User: The target is 2-hydroxychromene-2-carboxylate isomerase from Pseudomonadota: MTTVDFYFDLSSPWTCLAFHNIQPIIEENGATIVWKPFLVGGVFNAVNQDVYAARENPDNRKFVHSFRVLKDWAKLAGLPMNFPSEHHPVKSVHAMRLCCALEADQAALHKFATAAFAAYYDEQHNLDDPAVLIAIADEAGLDGAALAARSQEQEVKDRLRANTDEAIARGAYGSPSIFVPFGDGERMYFGNDQLPLVNWAIKQGAQ

The starting minibinder, 70 residues long, is: MTSDEAVFDFLSRFYPNLSDEDLEAIVKKLKGIHEEIFNEFAENLRKAKSEEAAIGHYLDALFELSFYPQ

Predicted complex (target, then binder):
Amino acid sequence: MTTVDFYFDLSSPWTCLAFHNIQPIIEENGATIVWKPFLVGGVFNAVNQDVYAARENPDNRKFVHSFRVLKDWAKLAGLPMNFPSEHHPVKSVHAMRLCCALEADQAALHKFATAAFAAYYDEQHNLDDPAVLIAIADEAGLDGAALAARSQEQEVKDRLRANTDEAIARGAYGSPSIFVPFGDGERMYFGNDQLPLVNWAIKQGAQ
Amino acid sequence: MTSDEAVFDFLSRFYPNLSDEDLEAIVKKLKGIHEEIFNEFAENLRKAKSEEAAIGHYLDALFELSFYPQ
Repeated sequence: MTTVDFYFDLSSPWTCLAFHNIQPIIEENGATIVWKPFLVGGVFNAVNQDVYAARENPDNRKFVHSFRVLKDWAKLAGLPMNFPSEHHPVKSVHAMRLCCALEADQAALHKFATAAFAAYYDEQHNLDDPAVLIAIADEAGLDGAALAARSQEQEVKDRLRANTDEAIARGAYGSPSIFVPFGDGERMYFGNDQLPLVNWAIKQGAQ
Repeated sequence: MTSDEAVFDFLSRFYPNLSDEDLEAIVKKLKGIHEEIFNEFAENLRKAKSEEAAIGHYLDALFELSFYPQ
């Protein structure tokens, strides 16, 4: 049984796609996935010091093309991608703390994350708004008020930081970061477009 | 044209159903995240040769600004 760790931040449109697209891969291989909330901003601050290099591309052909590719991937997956909304970039820390409050219950975490991705990338709701987060949890069949209260606990805040630090130590430099057992160690893959390699690595590790 | 005015003008086209008050709030938010990235975005908007290029500059700015929310 191969266990795949999937580090995610709700603020990433590519993470939204990968979150949905990886699930058939896990099912087909009989693997197990562990959803691990983290803060991609913390990862970037720690390891990615050349983020400004992208602005040296004055006609922005790469970003225009990447945006078109994002929309095409969404169409291929059958997912709405009404991005960017007026709320982007969103401060995701509060939403990610709610994810951490649910981490021990992976099925509940999956329900919340699914609803939160739809709320942000389809319905264009503000994930930085506590009332929005409570409503998302309620619609997912969870107790949103209780979850919001638990997300304020220091233990939950510490877990989000610990998950972020763990991802960095394992080699993450962005969201999503996907870790697959391979040989005597693991392989890290990054982003929706590397999911065919995730599939391949699962099959290799199953040998 | 000021940086604020350039960004406001673009956002009014990108979000045509938003009020002026909402658009001003977005301008203030983006500038508040990181003023140097905001000013560079505004300069790129002034130089953009097409709406497609302007959209590309917006997406680039949003990506770069996303590194600074806590």

Where does it sit?

Advisor: Structures and outcomes here are all computed, not measured. The binder's fourth helix lies against a largely hydrophobic target surface including Phe44, Val51, Phe63 and Phe67. Its first two helices and their connecting loop meet the target loop from Pro84 to Pro89.

User: Is Y15L with I26K and L62G predicted to improve on the start?

Advisor: No, a step backward. Originally, binder Tyr15 hydrogen-bonds to the target backbone at Pro84 and Ser85, Ile26 touches target Glu86, and Leu62 rests against target Pro84 and His88. The variant has no reliable placement, and no single swap can be blamed.

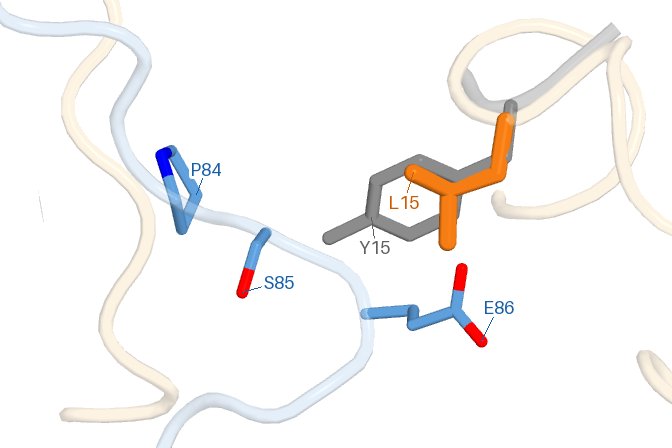
Y15L overlaid on the earlier pose, with the old side chain gray, the new orange, and target Pro84, Ser85 and Glu86 blue. Only one of the repeated predictions is pictured each time, with dashes for its possible hydrogen bonds; the text follows the consensus of the predictions, so the two can differ.

User: Does L30E with E40G and L59F sacrifice predicted binding strength?

Advisor: Yes, it does. In the start, binder Leu30 grazes target Pro89, Glu40 forms a salt bridge with target Arg55, and Leu59 contacts target Phe67 and Pro84. Glycine cannot keep that bridge, but with the new pose uncertain, the cause stays open.

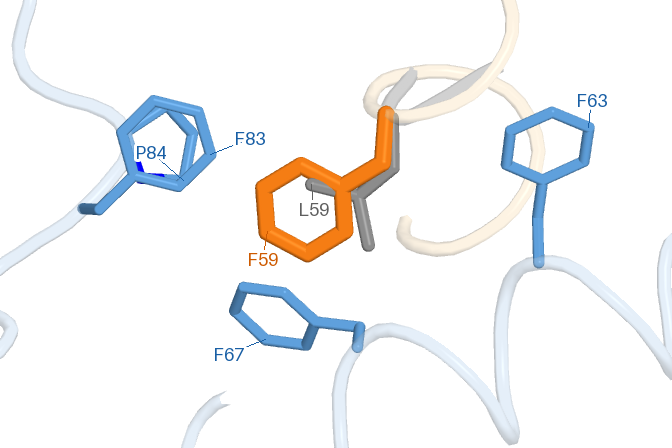
L59F on the earlier pose, near target Phe63, Phe67 and Pro84.

User: Label I55L as a predicted gain, loss or neutral for binding.

Advisor: Gain. In the binder's fourth helix, Ile55 makes no lasting contact, whereas Leu55 reaches target Phe67. Branching farther from the backbone may help it meet the ring. Binder His57 also picks up target Pro58. This becomes the best design so far.

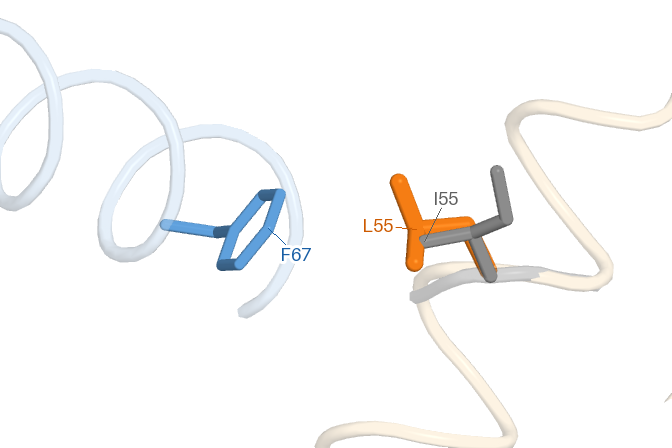
I55L beside target Phe67.

User: Is E40W expected to improve on that?

Advisor: No, a large step backward. Glu40, in the binder's third helix, lies against target Arg55, while the tryptophan variant finds no dependable pose. A bulky neutral ring probably suits that positive neighbor less than a carboxylate does.

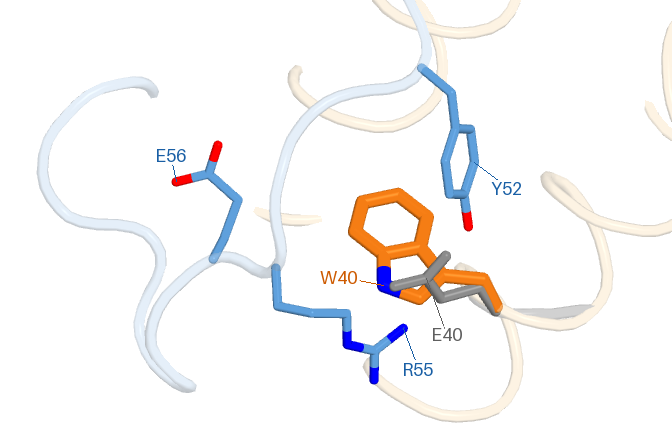
E40W on the earlier pose, near target Tyr52, Arg55 and Glu56.

User: Does K29R with G56S and Y58E cost predicted strength?

Advisor: Yes, a great deal. Binder Lys29 hydrogen-bonds to the target backbone at His87 and Pro89, while Gly56 and Tyr58, in the fourth helix, only brush the target. The variant cannot be placed reliably, and this round does not separate the swaps.

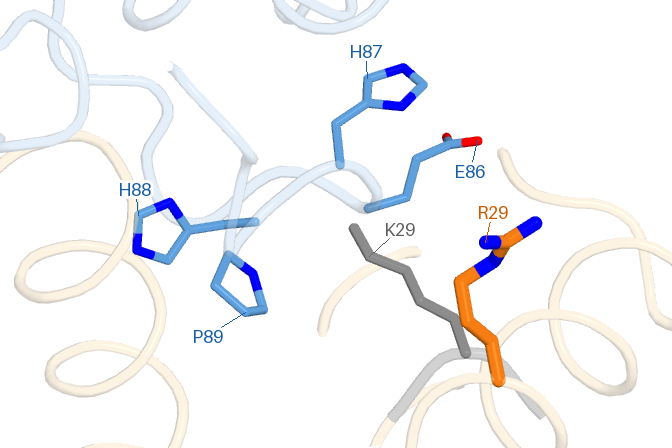
K29R on the earlier pose, near target His87, His88 and Pro89.

User: Is D60E a computed gain, loss or neutral?

Advisor: A large loss. Asp60, in the binder's fourth helix, hydrogen-bonds to target Asn60 and touches target Phe63. Glutamate keeps the charge but yields no trustworthy pose, so its extra length may fit poorly among these particular neighbors.

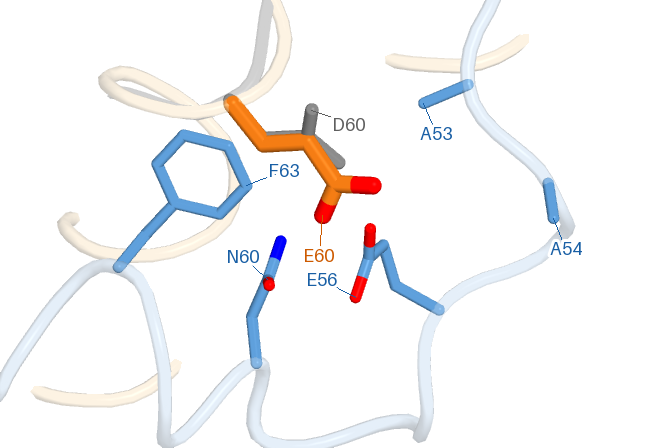
D60E on the earlier pose, near target Asn60 and Phe63.

User: Is L30S predicted to beat the best design so far?

Advisor: No, it falls far behind. Leu30, in the binder's second helix, only skims target His88 and Pro89, yet serine leaves the pose unresolved. Those contacts hardly explain it; leucine may support the binder's own fold.

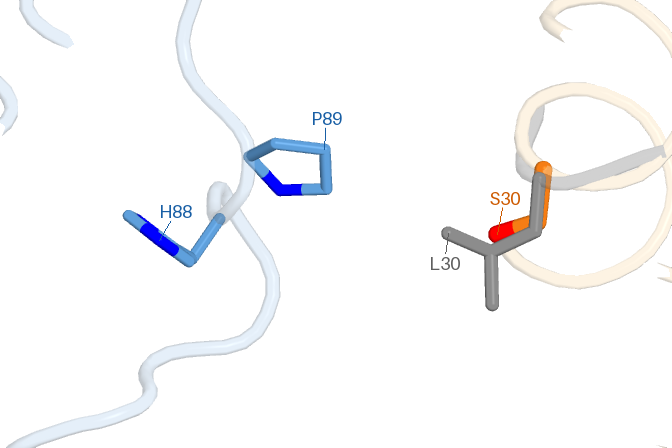
L30S on the earlier pose, near target His88 and Pro89.

User: Does F14W sacrifice modelled strength?

Advisor: Yes, severely. Phe14, in the binder's first helix, rests on target Pro84, a common pairing of aromatic ring and proline. Tryptophan gives no convincing placement, suggesting that ring size or shape matters here.

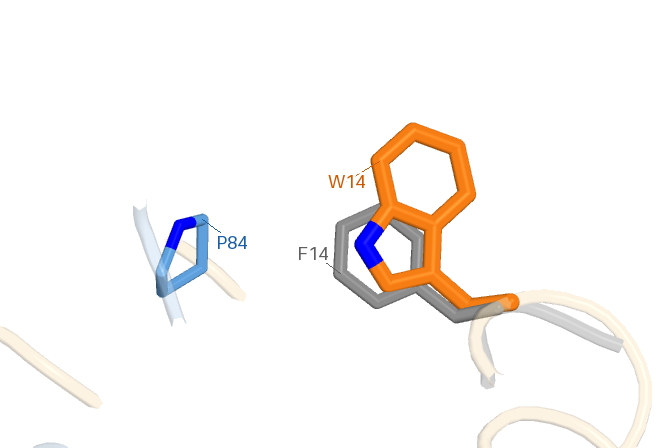
F14W on the earlier pose, near target Pro84.

User: Label the prediction for Y15D: gain, loss or neutral.

Advisor: Loss, and a large one. From its loop, binder Tyr15 hydrogen-bonds to the target backbone at Pro84 and Ser85. Aspartate, which leaves the placement uncertain, is probably too short to do the same, and brings negative charge near target Glu86.

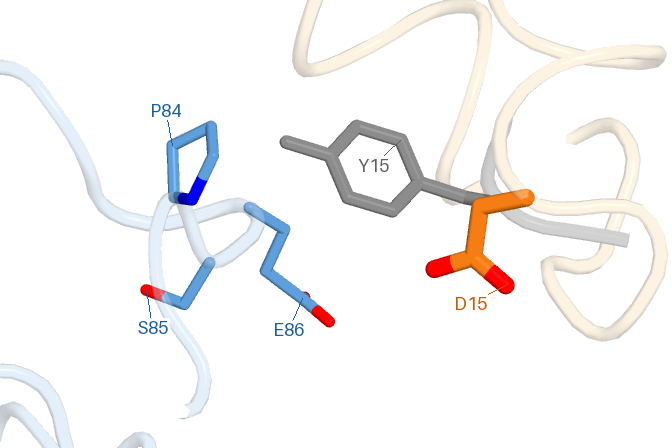
Y15D on the earlier pose, near target Pro84, Ser85 and Glu86.

User: Is D22R a predicted improvement?

Advisor: Yes, a large one. Asp22, in the binder's second helix, has no stable target contact, but Arg22 forms a salt bridge with target Glu86. Greater reach and complementary charge plausibly explain the gain. Binder His57 also meets target Asp59, and binder Gln70 trades a hydrogen bond with target Lys91 for one to target Pro89's backbone. D22R carries forward alongside I55L.

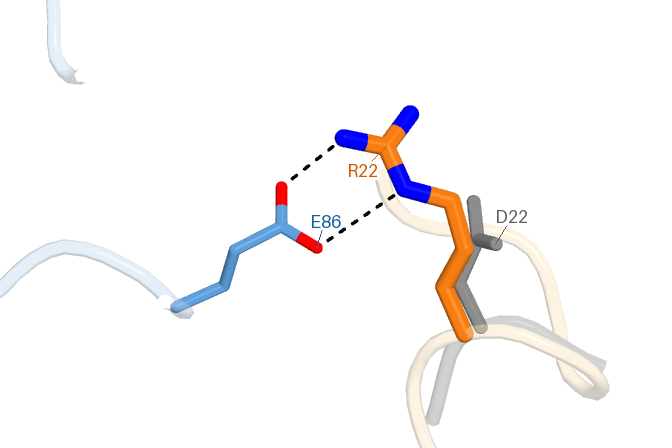
D22R beside target Glu86.

User: Does A53K with L59I and F63W give up predicted strength?

Advisor: Yes, a lot. Along the binder's fourth helix, position 53 loses target Asp59, position 59 loses target Pro84, and position 63 leaves target Phe63, merely grazing target Pro89. The pose shifts, pulling binder Tyr15 off target Ser85. New contacts, such as binder Phe14 with target Phe83, apparently fail to compensate.

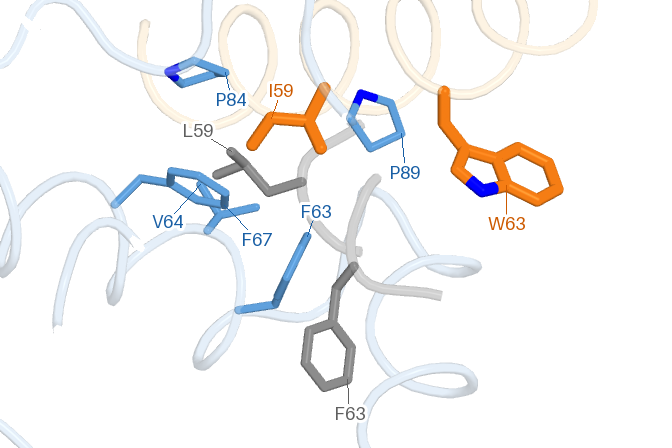
L59I and F63W with target Phe63, Phe67, Pro84 and Pro89.

User: Is G56Q with L59W and L62N a modelled gain, loss or neutral?

Advisor: A heavy loss. Binder Leu59 and Leu62 together cover target Phe63, Phe67, Pro84 and His88, and the variant has no settled pose. Crowding at binder positions 56 and 59, or polarity at 62, could each contribute.

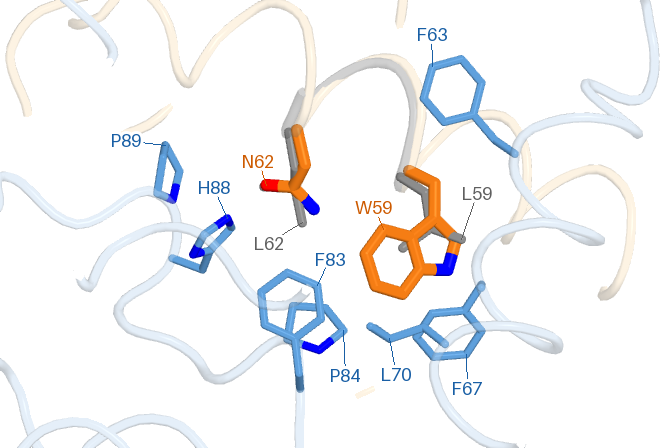
L59W and L62N on the earlier pose, near target Phe63, Phe67, Pro84 and His88.

User: Is Y15M with L59Y and Q70R expected to improve on the best design so far?

Advisor: No, a long step backward. The swaps replace binder Tyr15 and Gln70, both hydrogen-bonded to the target loop's backbone, and enlarge binder Leu59 beside the target's phenylalanines. No credible pose emerges, and each swap's share is unknown.

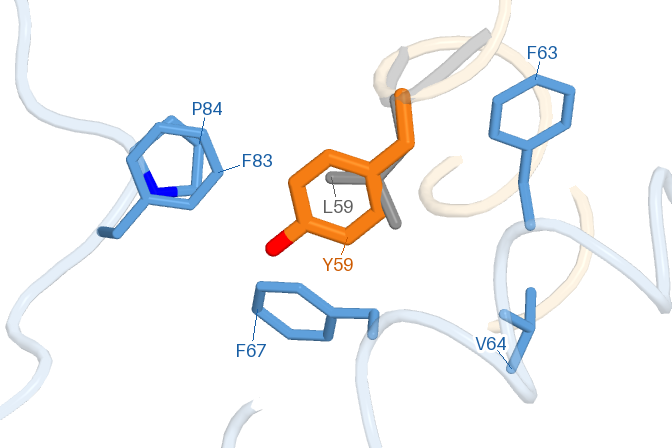
L59Y on the earlier pose, near target Phe63, Phe67 and Pro84.

User: Does I26Y with D60E and F63Y sacrifice computed strength?

Advisor: No, predicted strength improves. Binder Tyr26 keeps isoleucine's contact with target Glu86 and adds hydrogen bonds to the target backbone at Ser85 and His88. Binder Glu60 exchanges target Asn60 for Pro58, and binder Tyr63 stays against target Phe63. Elsewhere, binder Tyr68 gains a hydrogen bond to target Tyr52, while binder Lys29 loses one to target His87.

D60E alone is a large loss in its earlier round, so its effect seems to depend on context. All three swaps carry forward, with none individually credited.

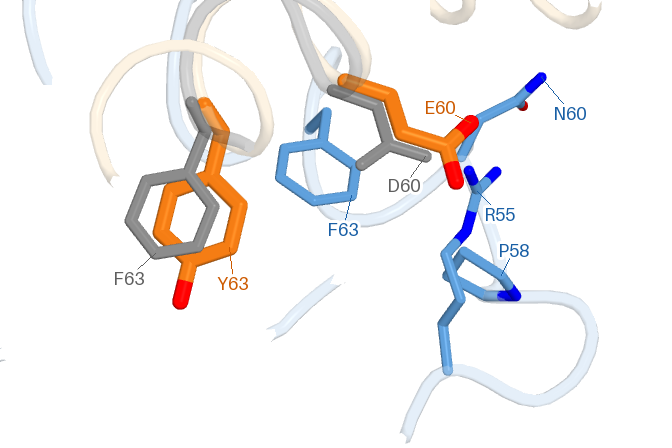
D60E and F63Y with target Arg55, Pro58, Asn60 and Phe63.

User: Label Y15T with L55K and Y63F as a predicted gain, loss or neutral.

Advisor: A large loss. Binder Thr15 loses tyrosine's hold on target Pro84 and Ser85, and neighboring binder Phe14 lets go too. Binder Lys55 still touches target Phe67, and binder Phe63 still meets target Phe63. That makes Y15T a suspect, though this round does not isolate it.

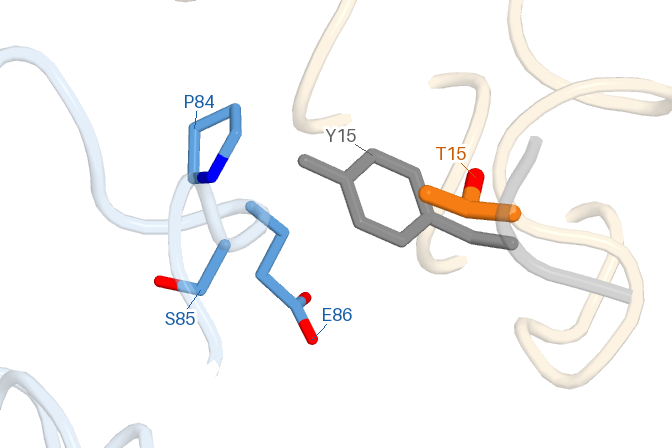
Y15T with target Pro84, Ser85 and Glu86.

User: Does F67L sacrifice predicted strength?

Advisor: No, it is roughly preserved. Phe67, in the binder's fourth helix, touches target Phe44 and Val51, while leucine keeps only Phe44. A smaller hydrophobic side chain seems sufficient, but the swap is not kept.

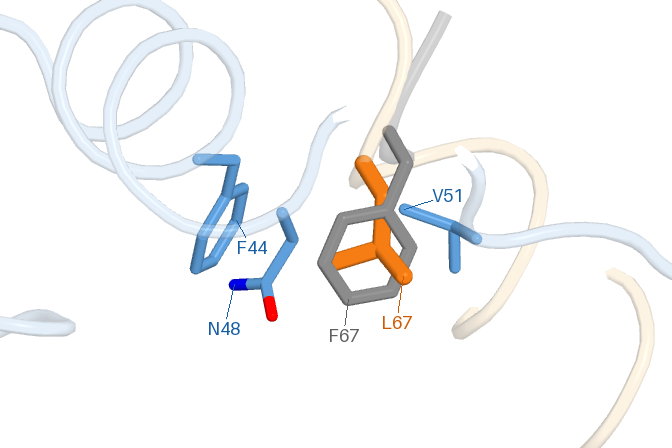
F67L with target Phe44, Asn48 and Val51.

User: Which design comes out best overall?

Advisor: The one carrying D22R, I26Y, I55L, D60E and F63Y, predicted to bind far better than the start, with a confidently modelled interface: MTSDEAVFDFLSRFYPNLSDERLEAYVKKLKGIHEEIFNEFAENLRKAKSEEAALGHYLEALYELSFYPQ

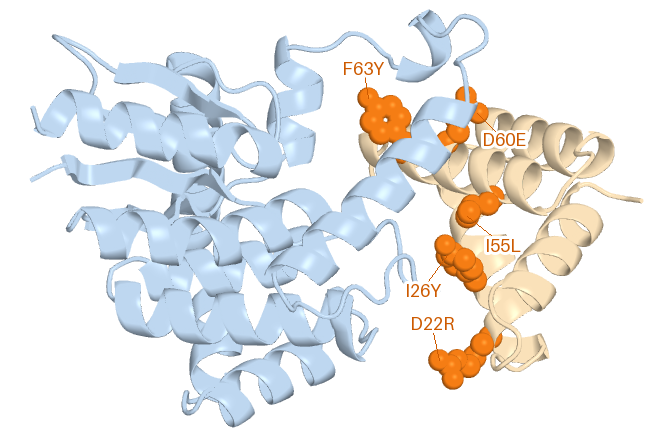
The final complex, with the target pale blue, the binder pale orange, and side chains differing from the start as orange spheres.

User: What does this target want from a binder?

Advisor: Along the target's Pro84 to Pro89 loop, the predictions favor side chains that hydrogen-bond to its backbone, namely binder Tyr15, Tyr26 and Lys29. They also favor a long positive residue at binder position 22, facing target Glu86, and binder Phe14 and Leu62 against target Pro84.

Against the target's phenylalanines, they favor leucines at binder positions 55 and 59, a single aromatic ring at 63, and phenylalanine or leucine at 67. Acidic binder residues at 40 and 64 complement target Arg55.

They disfavor tryptophan at binder positions 14 or 40, aspartate at 15, serine at 30, and D60E on its own. Every variant replacing binder Leu59 also fares worse, though always alongside other swaps.